Side-chain changes in a nanobody against a bacterial Spt4/RpoE2 zinc finger domain protein

Target, the Spt4/RpoE2 zinc finger domain-containing protein from Gammaproteobacteria: MSWSLRTESKPRARKAYECDACEWLINVGTDDLSDDELTLYEQAKNESFSIQPGQTYVKVEGIWDGEFTVFRARLEMHALCIKHNIYDC
Starting binder, a nanobody (VHH): QVQLVESGGGLVQAGGSLRLSCAASGYTSDNYIMGWFRQAPGKEREGVAAMFLGTGTTLYADSVKGRFTISRDKGKNTVYLQMDSLKPEDTATYYCAALDTDGSYGYYPQWGQGTQVTVSS

Residues are numbered sequentially along each chain as shown, so the binder numbers are not a standard antibody scheme. Everything below, structures and outcomes alike, is what a structure prediction model expects; none of it was measured, and real binding may differ.

The site is centred on a target strand running through Glu67, Phe68, Thr69 and Val70, beside a second strand with Lys59, Glu61, Gly62 and Ile63. Around this partly greasy surface sit charged and polar groups, including Arg6, Arg14, Lys15 and Tyr17 in loops. In the starting model, the binder's Ile33, Ala50, Ala97 and Leu99 all met target Phe68. Binder Phe52 lay against Thr7 and Glu61, and Leu59 against Leu5 and Arg6. Thr101 and Asp102 supplied hydrogen bonds, and framework Phe37 covered Ile63, Gly66, Glu67 and Phe68.

1. The first variant was L99E, in CDR3. Leu99 of the binder sat against target Phe68, Thr69 and Val70. The L99E variant was predicted to bind the target far less tightly than the current lead, which remained the starting design. The model could not place the variant reliably, so there are no new contacts to read. A likely reason is that glutamate puts a negative charge where a greasy side chain had been resting on a largely nonpolar patch.

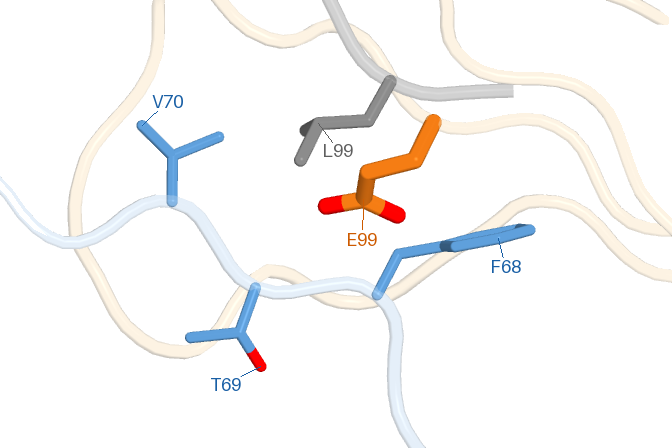
Close-up of L99E with target residues Phe68, Thr69 and Val70; the old side chain is gray, the new one orange and the target's residues blue. Here and below, any dashes link polar atoms that lie close in one sampled model; the text goes by what most predictions agree on, which may be fewer bonds.

2. The next variant was I33V/G35D, both in CDR1. Ile33 packed against target Phe68, while Gly35 only grazed the same residue. As a result of I33V/G35D, predicted affinity toward the target was largely lost, and the lead did not change. No dependable placement came out for either new side chain. Aspartate brings charge and bulk to a spot near Phe68 that had no side chain at all, which may be the problem, but the pair does not separate its effect from that of the valine.

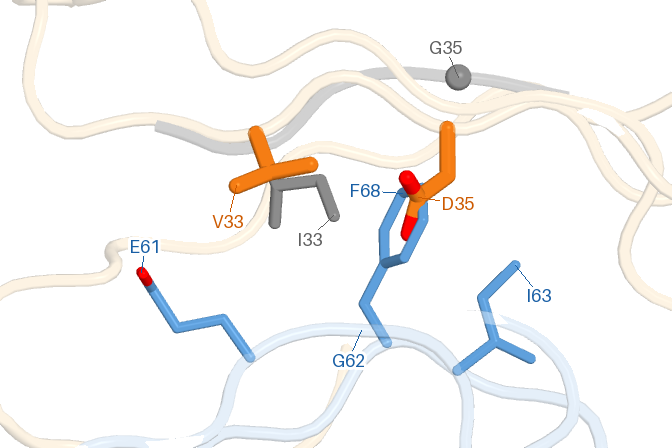
Close-up of I33V/G35D, laid onto the earlier design's pose, with target residues Glu61, Gly62, Ile63 and Phe68.

3. G35E was a single change at the same glycine, which had only slight contact with target Phe68. Under G35E, predicted affinity for the target went down sharply, and the starting design stayed in the lead. The interface was again not placed with confidence. Since this change stood alone, the loss belongs to it; the probable cause is a large charged side chain forced in beside an aromatic residue where there had been only glycine.

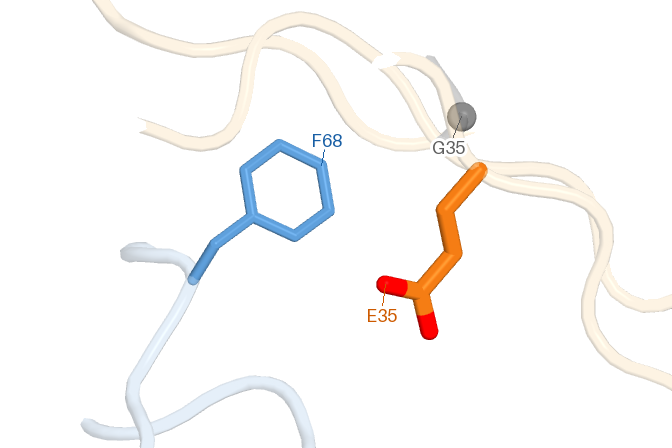
Close-up of G35E with target residue Phe68.

4. F52R/D102Q combined a CDR2 change with a CDR3 change. Phe52 lay against target Thr7 and Glu61; Asp102 hydrogen-bonded to Tyr17 through both its backbone and its side chain. The predicted consequence of F52R/D102Q was severely weakened binding, so the lead was kept. The model gave no trustworthy contacts for Arg52 or Gln102. Glutamine is polar but lacks aspartate's negative charge, which could matter near the target's basic loop. Which change did the damage cannot be told from this pair.

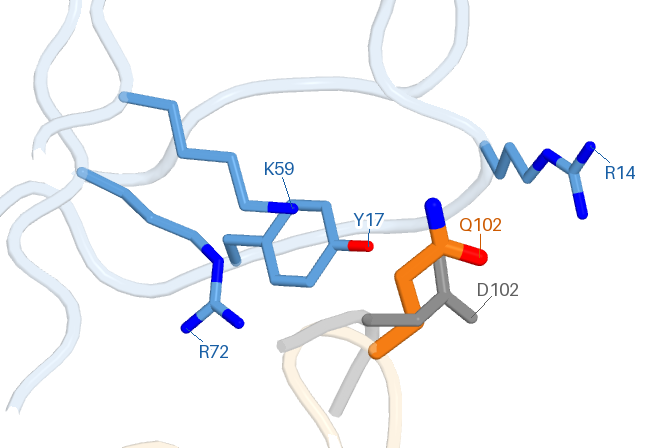
Close-up of D102Q, laid onto the earlier design's pose, with target residues Arg14, Tyr17, Lys59 and Arg72.

5. A97W replaced a small CDR3 residue, Ala97, that packed against target Phe68. As a result of A97W, predicted affinity decreased by a wide margin, and the starting design was still the current lead. The binding mode was no longer resolved with any certainty. The simplest inference is one of size: tryptophan's broad, rigid ring system may not fit where alanine had sat.

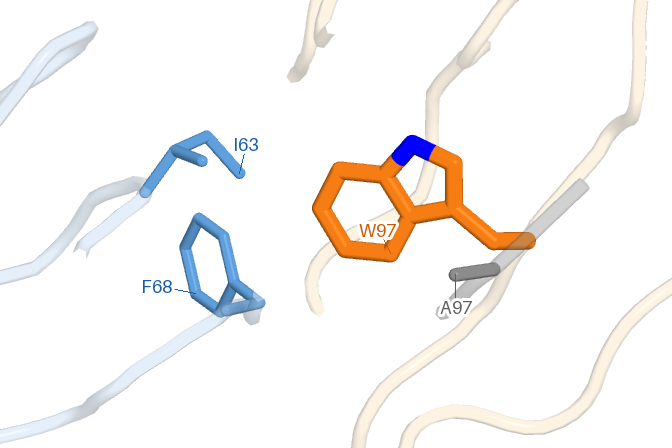
Close-up of A97W with target residues Ile63 and Phe68.

6. L59T/L99I changed one CDR2 and one CDR3 residue. Leu59 rested on target Leu5 and Arg6, and Leu99 on Phe68, Thr69 and Val70. The L59T/L99I variant was predicted to bind far less tightly than the current lead, which was retained. Neither new side chain had a reliable position. Threonine is shorter than leucine and may reach less of the Leu5/Arg6 surface, while isoleucine keeps the greasy character but branches differently. The two effects remain tangled.

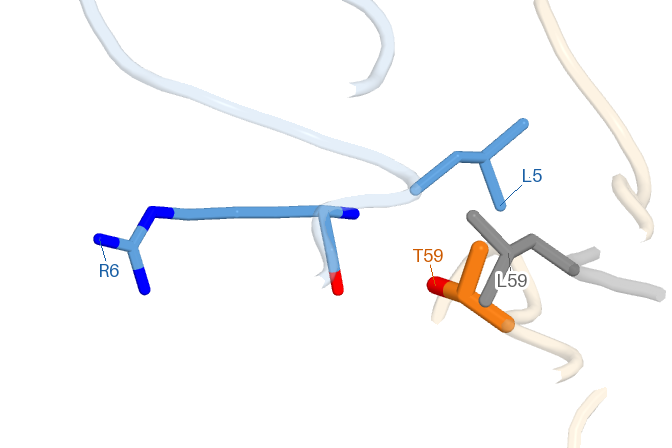
Close-up of L59T with target residues Leu5 and Arg6.

7. I33L/Y105H came next. Ile33 packed on target Phe68; Tyr105, in CDR3, had no lasting contact with the target. As a result of I33L/Y105H, predicted affinity toward the target was gained, and this variant became the current lead. Leu33 now touched Gly62 as well as Phe68, whereas His105 still had no stable partner. Leucine's different branching may let it reach further across the strands. The contacts point to position 33, but the changes were not tested apart.

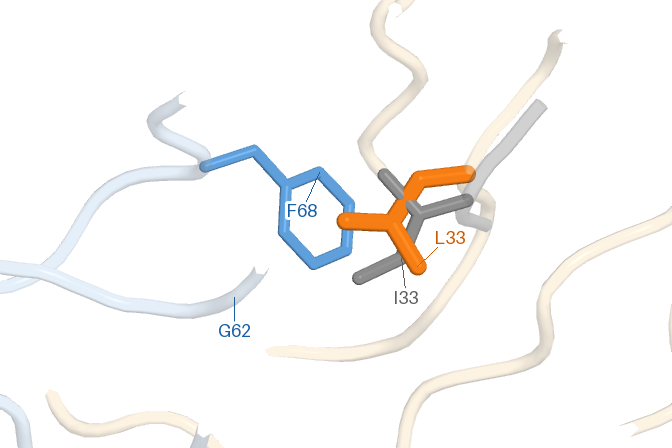
Close-up of I33L with target residues Gly62 and Phe68.

8. F52L was made on that lead. Phe52 packed against target Thr7 and Glu61. Under F52L, predicted affinity for the target went up, and the variant took over as the current lead. Leu52 kept Glu61 but gave up Thr7 in this model. Elsewhere, Leu33 added contact with Glu61, and the binder's Glu44 no longer sat close to the like-charged Asp65. A smaller side chain at 52 may have allowed this modest resettling.

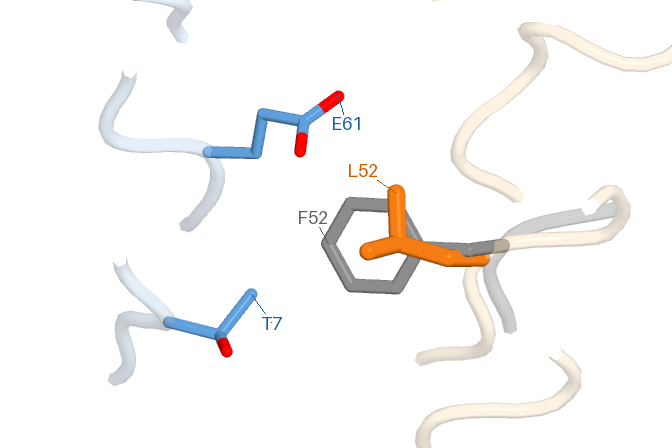
Close-up of F52L with target residues Thr7 and Glu61.

9. L33V returned to position 33, where leucine now covered target Glu61, Gly62 and Phe68. The predicted consequence of L33V was weakened binding, a plain loss rather than a collapse, and the lead was unchanged. Val33 held on to Phe68 only. Thr101 picked up a hydrogen bond to Lys59, evidently not enough to compensate. Valine is shorter than leucine, which fits the lost reach.

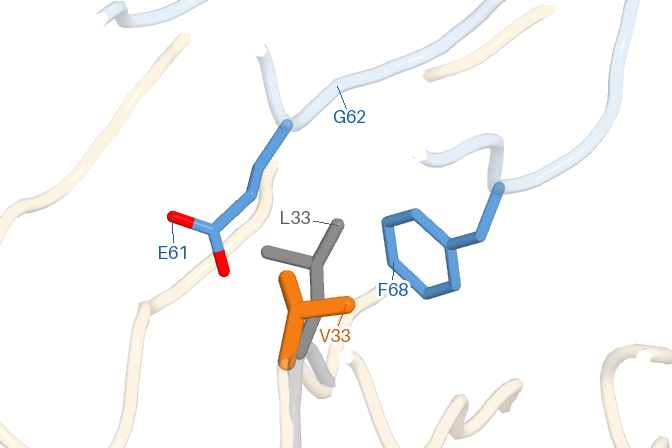
Close-up of L33V with target residues Glu61, Gly62 and Phe68.

10. N31V/L33F altered two CDR1 residues. Asn31 made only marginal contact with target Arg14, and Leu33 covered Glu61, Gly62 and Phe68. As a result of N31V/L33F, predicted affinity decreased greatly; the lead stayed put. Phe33 touched the same residues as leucine had, and Tyr32 gained a hydrogen bond to Glu61. However, Arg45 lost its hydrogen bond to the backbone of Gly66, Leu99 lost Thr69, and the backbone of Thr101 lost Lys59. Phenylalanine's extra bulk may have shifted the neighbours, though Val31 could have contributed.

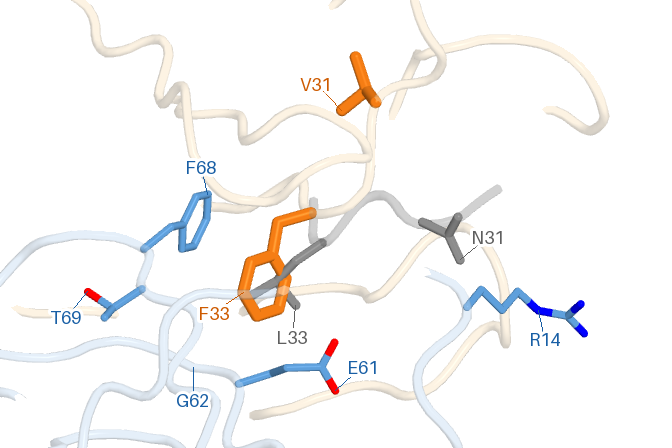
Close-up of N31V/L33F with target residues Arg14, Glu61, Gly62, Phe68 and Thr69.

11. A50F/T57W enlarged two CDR2 residues. Ala50 packed on target Phe68, and Thr57 on Thr7. The A50F/T57W variant was predicted to bind the target far less tightly than the current lead, which carried on. No binding arrangement was predicted with confidence. Both changes swap a small side chain for a large aromatic one, so crowding is a reasonable guess, without showing which of them was harmful.

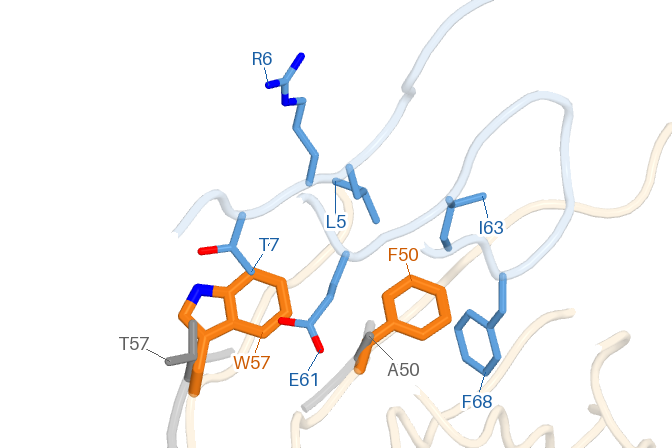
Close-up of A50F/T57W with target residues Leu5, Arg6, Thr7, Glu61, Ile63 and Phe68.

12. L59Q/A97R was built on the same lead. Leu59 packed on target Leu5 and Arg6, and Ala97 on Phe68. As a result of L59Q/A97R, predicted affinity toward the target was gained, and this became the current lead. Gln59 kept both packing partners and added hydrogen bonds to Thr7 and to the backbone of Arg6. Arg97 still packed on Phe68 and formed a salt bridge with Glu67. Phe37 lost Gly66 and Trp111 lost Glu67, so the gain was not free. New polar and charged pairing probably outweighed those losses, but credit cannot be divided between the two changes.

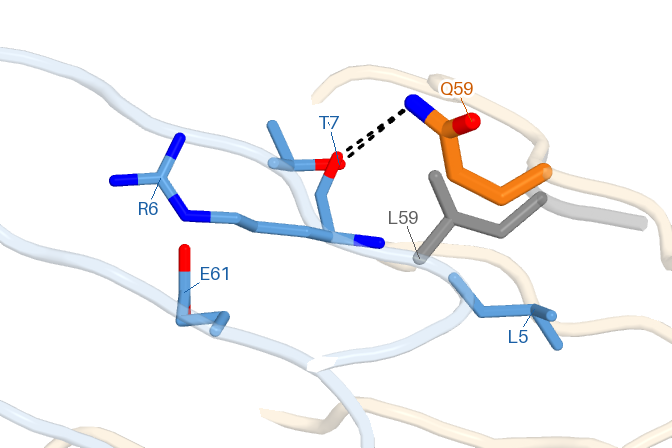
Close-up of L59Q with target residues Leu5, Arg6, Thr7 and Glu61.

13. L99I/D102T changed two CDR3 residues. In the lead, Leu99 packed on target Phe68 and Thr69, while Asp102 formed a salt bridge with Arg14, a hydrogen bond to Tyr17 and a backbone hydrogen bond to Lys15. Under L99I/D102T, predicted affinity for the target went down steeply, and the lead held its place. Ile99 kept its partners, but Thr102 merely skimmed Lys15 and Arg72, and Leu33 lost Gly62. Threonine has no charge to pair with Arg14, a plausible cause, although isoleucine is not cleared.

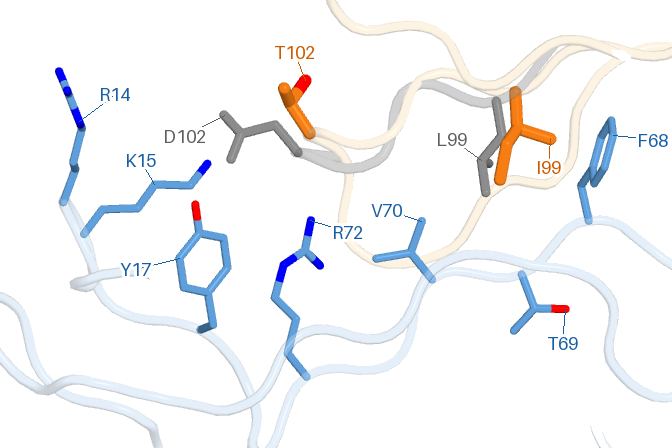
Close-up of L99I/D102T with target residues Arg14, Lys15, Tyr17, Phe68, Thr69, Val70 and Arg72.

14. L99S tested position 99 alone, where leucine packed on target Phe68 and Thr69. The predicted consequence of L99S was drastically weakened binding, with no change of lead. The model did not settle on a believable interface. Serine is small and polar, so it offers little to a greasy contact with Phe68.

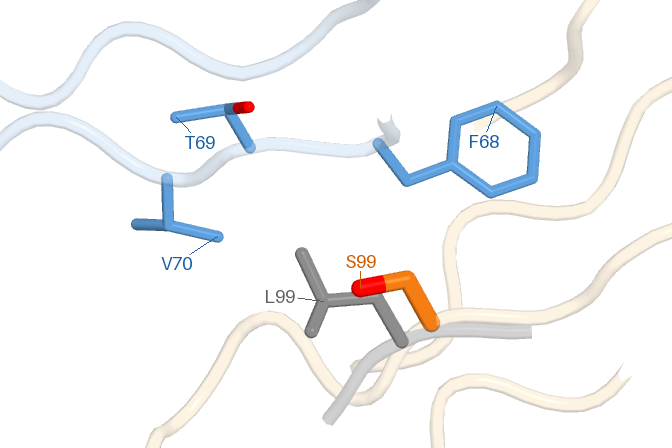
Close-up of L99S with target residues Phe68, Thr69 and Val70.

15. L99A was another single change to the leucine resting on target Phe68 and Thr69. As a result of L99A, predicted affinity decreased heavily, and the current lead stood. Again the pose was too uncertain to interpret. Alanine is nonpolar, so polarity cannot be blamed here; the missing bulk is the likelier explanation.

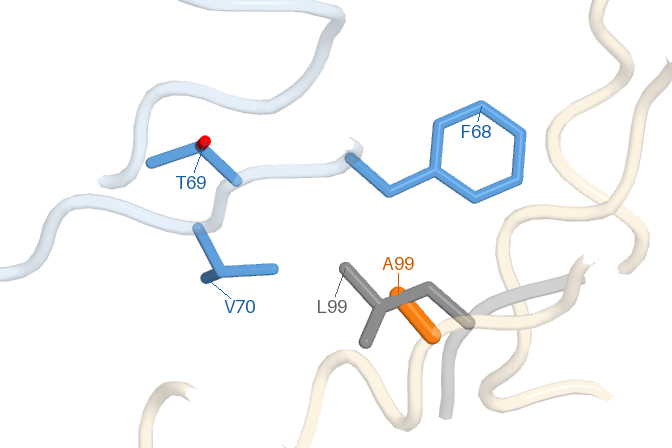
Close-up of L99A with target residues Phe68, Thr69 and Val70.

16. L33F/L52I paired CDR1 with CDR2. Leu33 packed on target Glu61, Gly62 and Phe68, and Leu52 on Thr7 and Glu61. The L33F/L52I variant was predicted to bind far less tightly than the current lead, which was kept. Yet Phe33 and Ile52 touched exactly the same target residues as the leucines had. The contacts therefore don't explain the loss; subtle differences in shape or fit are possible, but nothing listed demonstrates them.

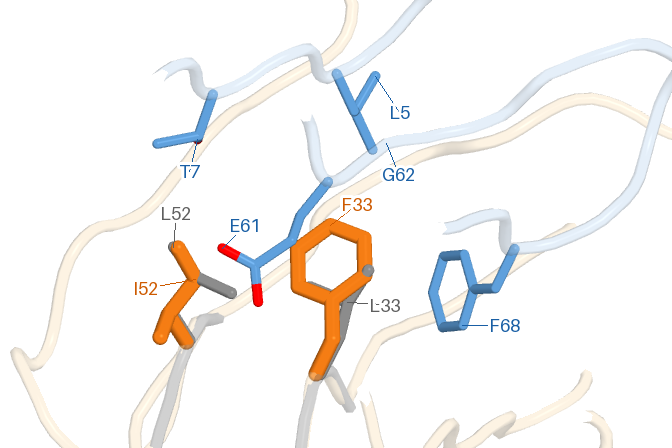
Close-up of L33F/L52I with target residues Leu5, Thr7, Glu61, Gly62 and Phe68.

17. L33I/D102L changed Leu33, which covered target Glu61, Gly62 and Phe68, and Asp102, with its salt bridge to Arg14 and hydrogen bonds to Lys15 and Tyr17. As a result of L33I/D102L, predicted affinity toward the target was lost to a large degree, leaving the lead as it was. Ile33 kept only Phe68, and Leu102 had no more than faint contact with Lys15, Tyr17 and Arg72. Thr101 lost hydrogen bonds to Lys59 and Glu61, and Gly103 lost its backbone hydrogen bond to Arg72. An uncharged leucine cannot replace aspartate's pairing with Arg14, but the isoleucine may share the blame.

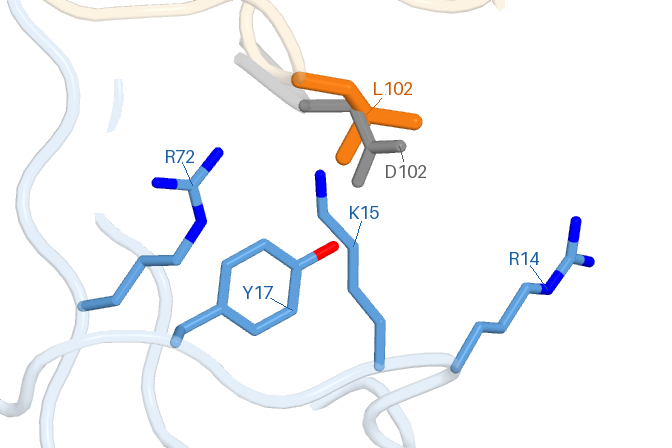
Close-up of D102L with target residues Arg14, Lys15, Tyr17 and Arg72.

18. L33I/G35S put isoleucine at 33, in place of the leucine on target Glu61, Gly62 and Phe68, and serine at 35, where glycine barely met Phe68. Under L33I/G35S, predicted affinity for the target went down by a large margin, and the current lead was not displaced. No firm contacts were predicted for either residue. Even serine adds a side chain where glycine had none, which may disturb the fit, but the effects cannot be split.

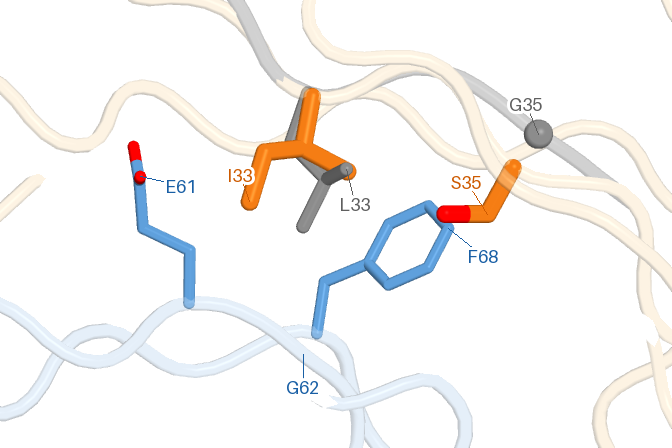
Close-up of L33I/G35S, laid onto the earlier design's pose, with target residues Glu61, Gly62 and Phe68.

The overall best was therefore the L59Q/A97R variant, which also carries I33L, Y105H and F52L. It is predicted to bind far more tightly than the starting design, with a confidently modelled interface.

Final binder: QVQLVESGGGLVQAGGSLRLSCAASGYTSDNYLMGWFRQAPGKEREGVAAMLLGTGTTQYADSVKGRFTISRDKGKNTVYLQMDSLKPEDTATYYCRALDTDGSHGYYPQWGQGTQVTVSS

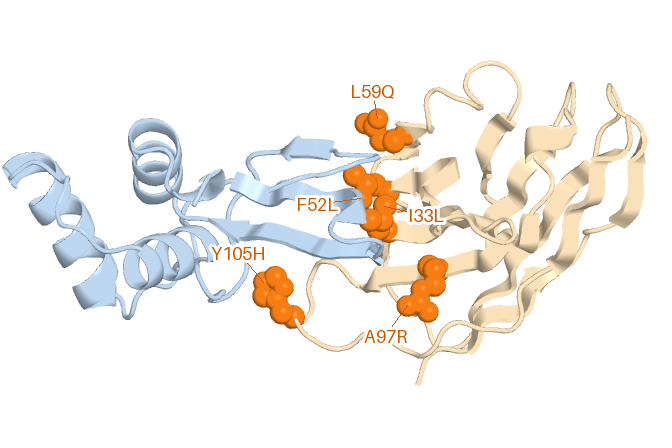
The whole final complex, with the target pale blue, the binder pale orange and the side chains that differ from the start shown as orange spheres.

What does this target want from a binder? The predictions favor a greasy core over Phe68, with leucine at binder position 99. Glutamate, serine and alanine each failed there alone, and isoleucine failed only in company, so it is doubtful rather than excluded. Leucine also looks best at 33: valine alone was worse, and isoleucine and phenylalanine fared badly in combinations. Position 35 is best left as glycine, since glutamate alone was very damaging and aspartate and serine appeared in failed pairs.

Around that core, the predictions favor matched polarity. Asp102 suits the basic and polar loop of Arg14, Lys15 and Tyr17; every variant that replaced it lost heavily, though always alongside another change. Gln59 can pack on Leu5 and Arg6 while hydrogen-bonding, and Arg97 can pair with Glu67, whereas tryptophan at 97 failed. Leucine is preferred to phenylalanine at 52. Thr101 was never changed, but its hydrogen bonds to Lys59, Glu61 and Arg72 argue for keeping it. His105 contacts Asp20 and Val70 in the final model, but its own value was never isolated. Above all, avoid charge or lost bulk at 99, side chains at 35, and large aromatics in the tight spots facing Phe68.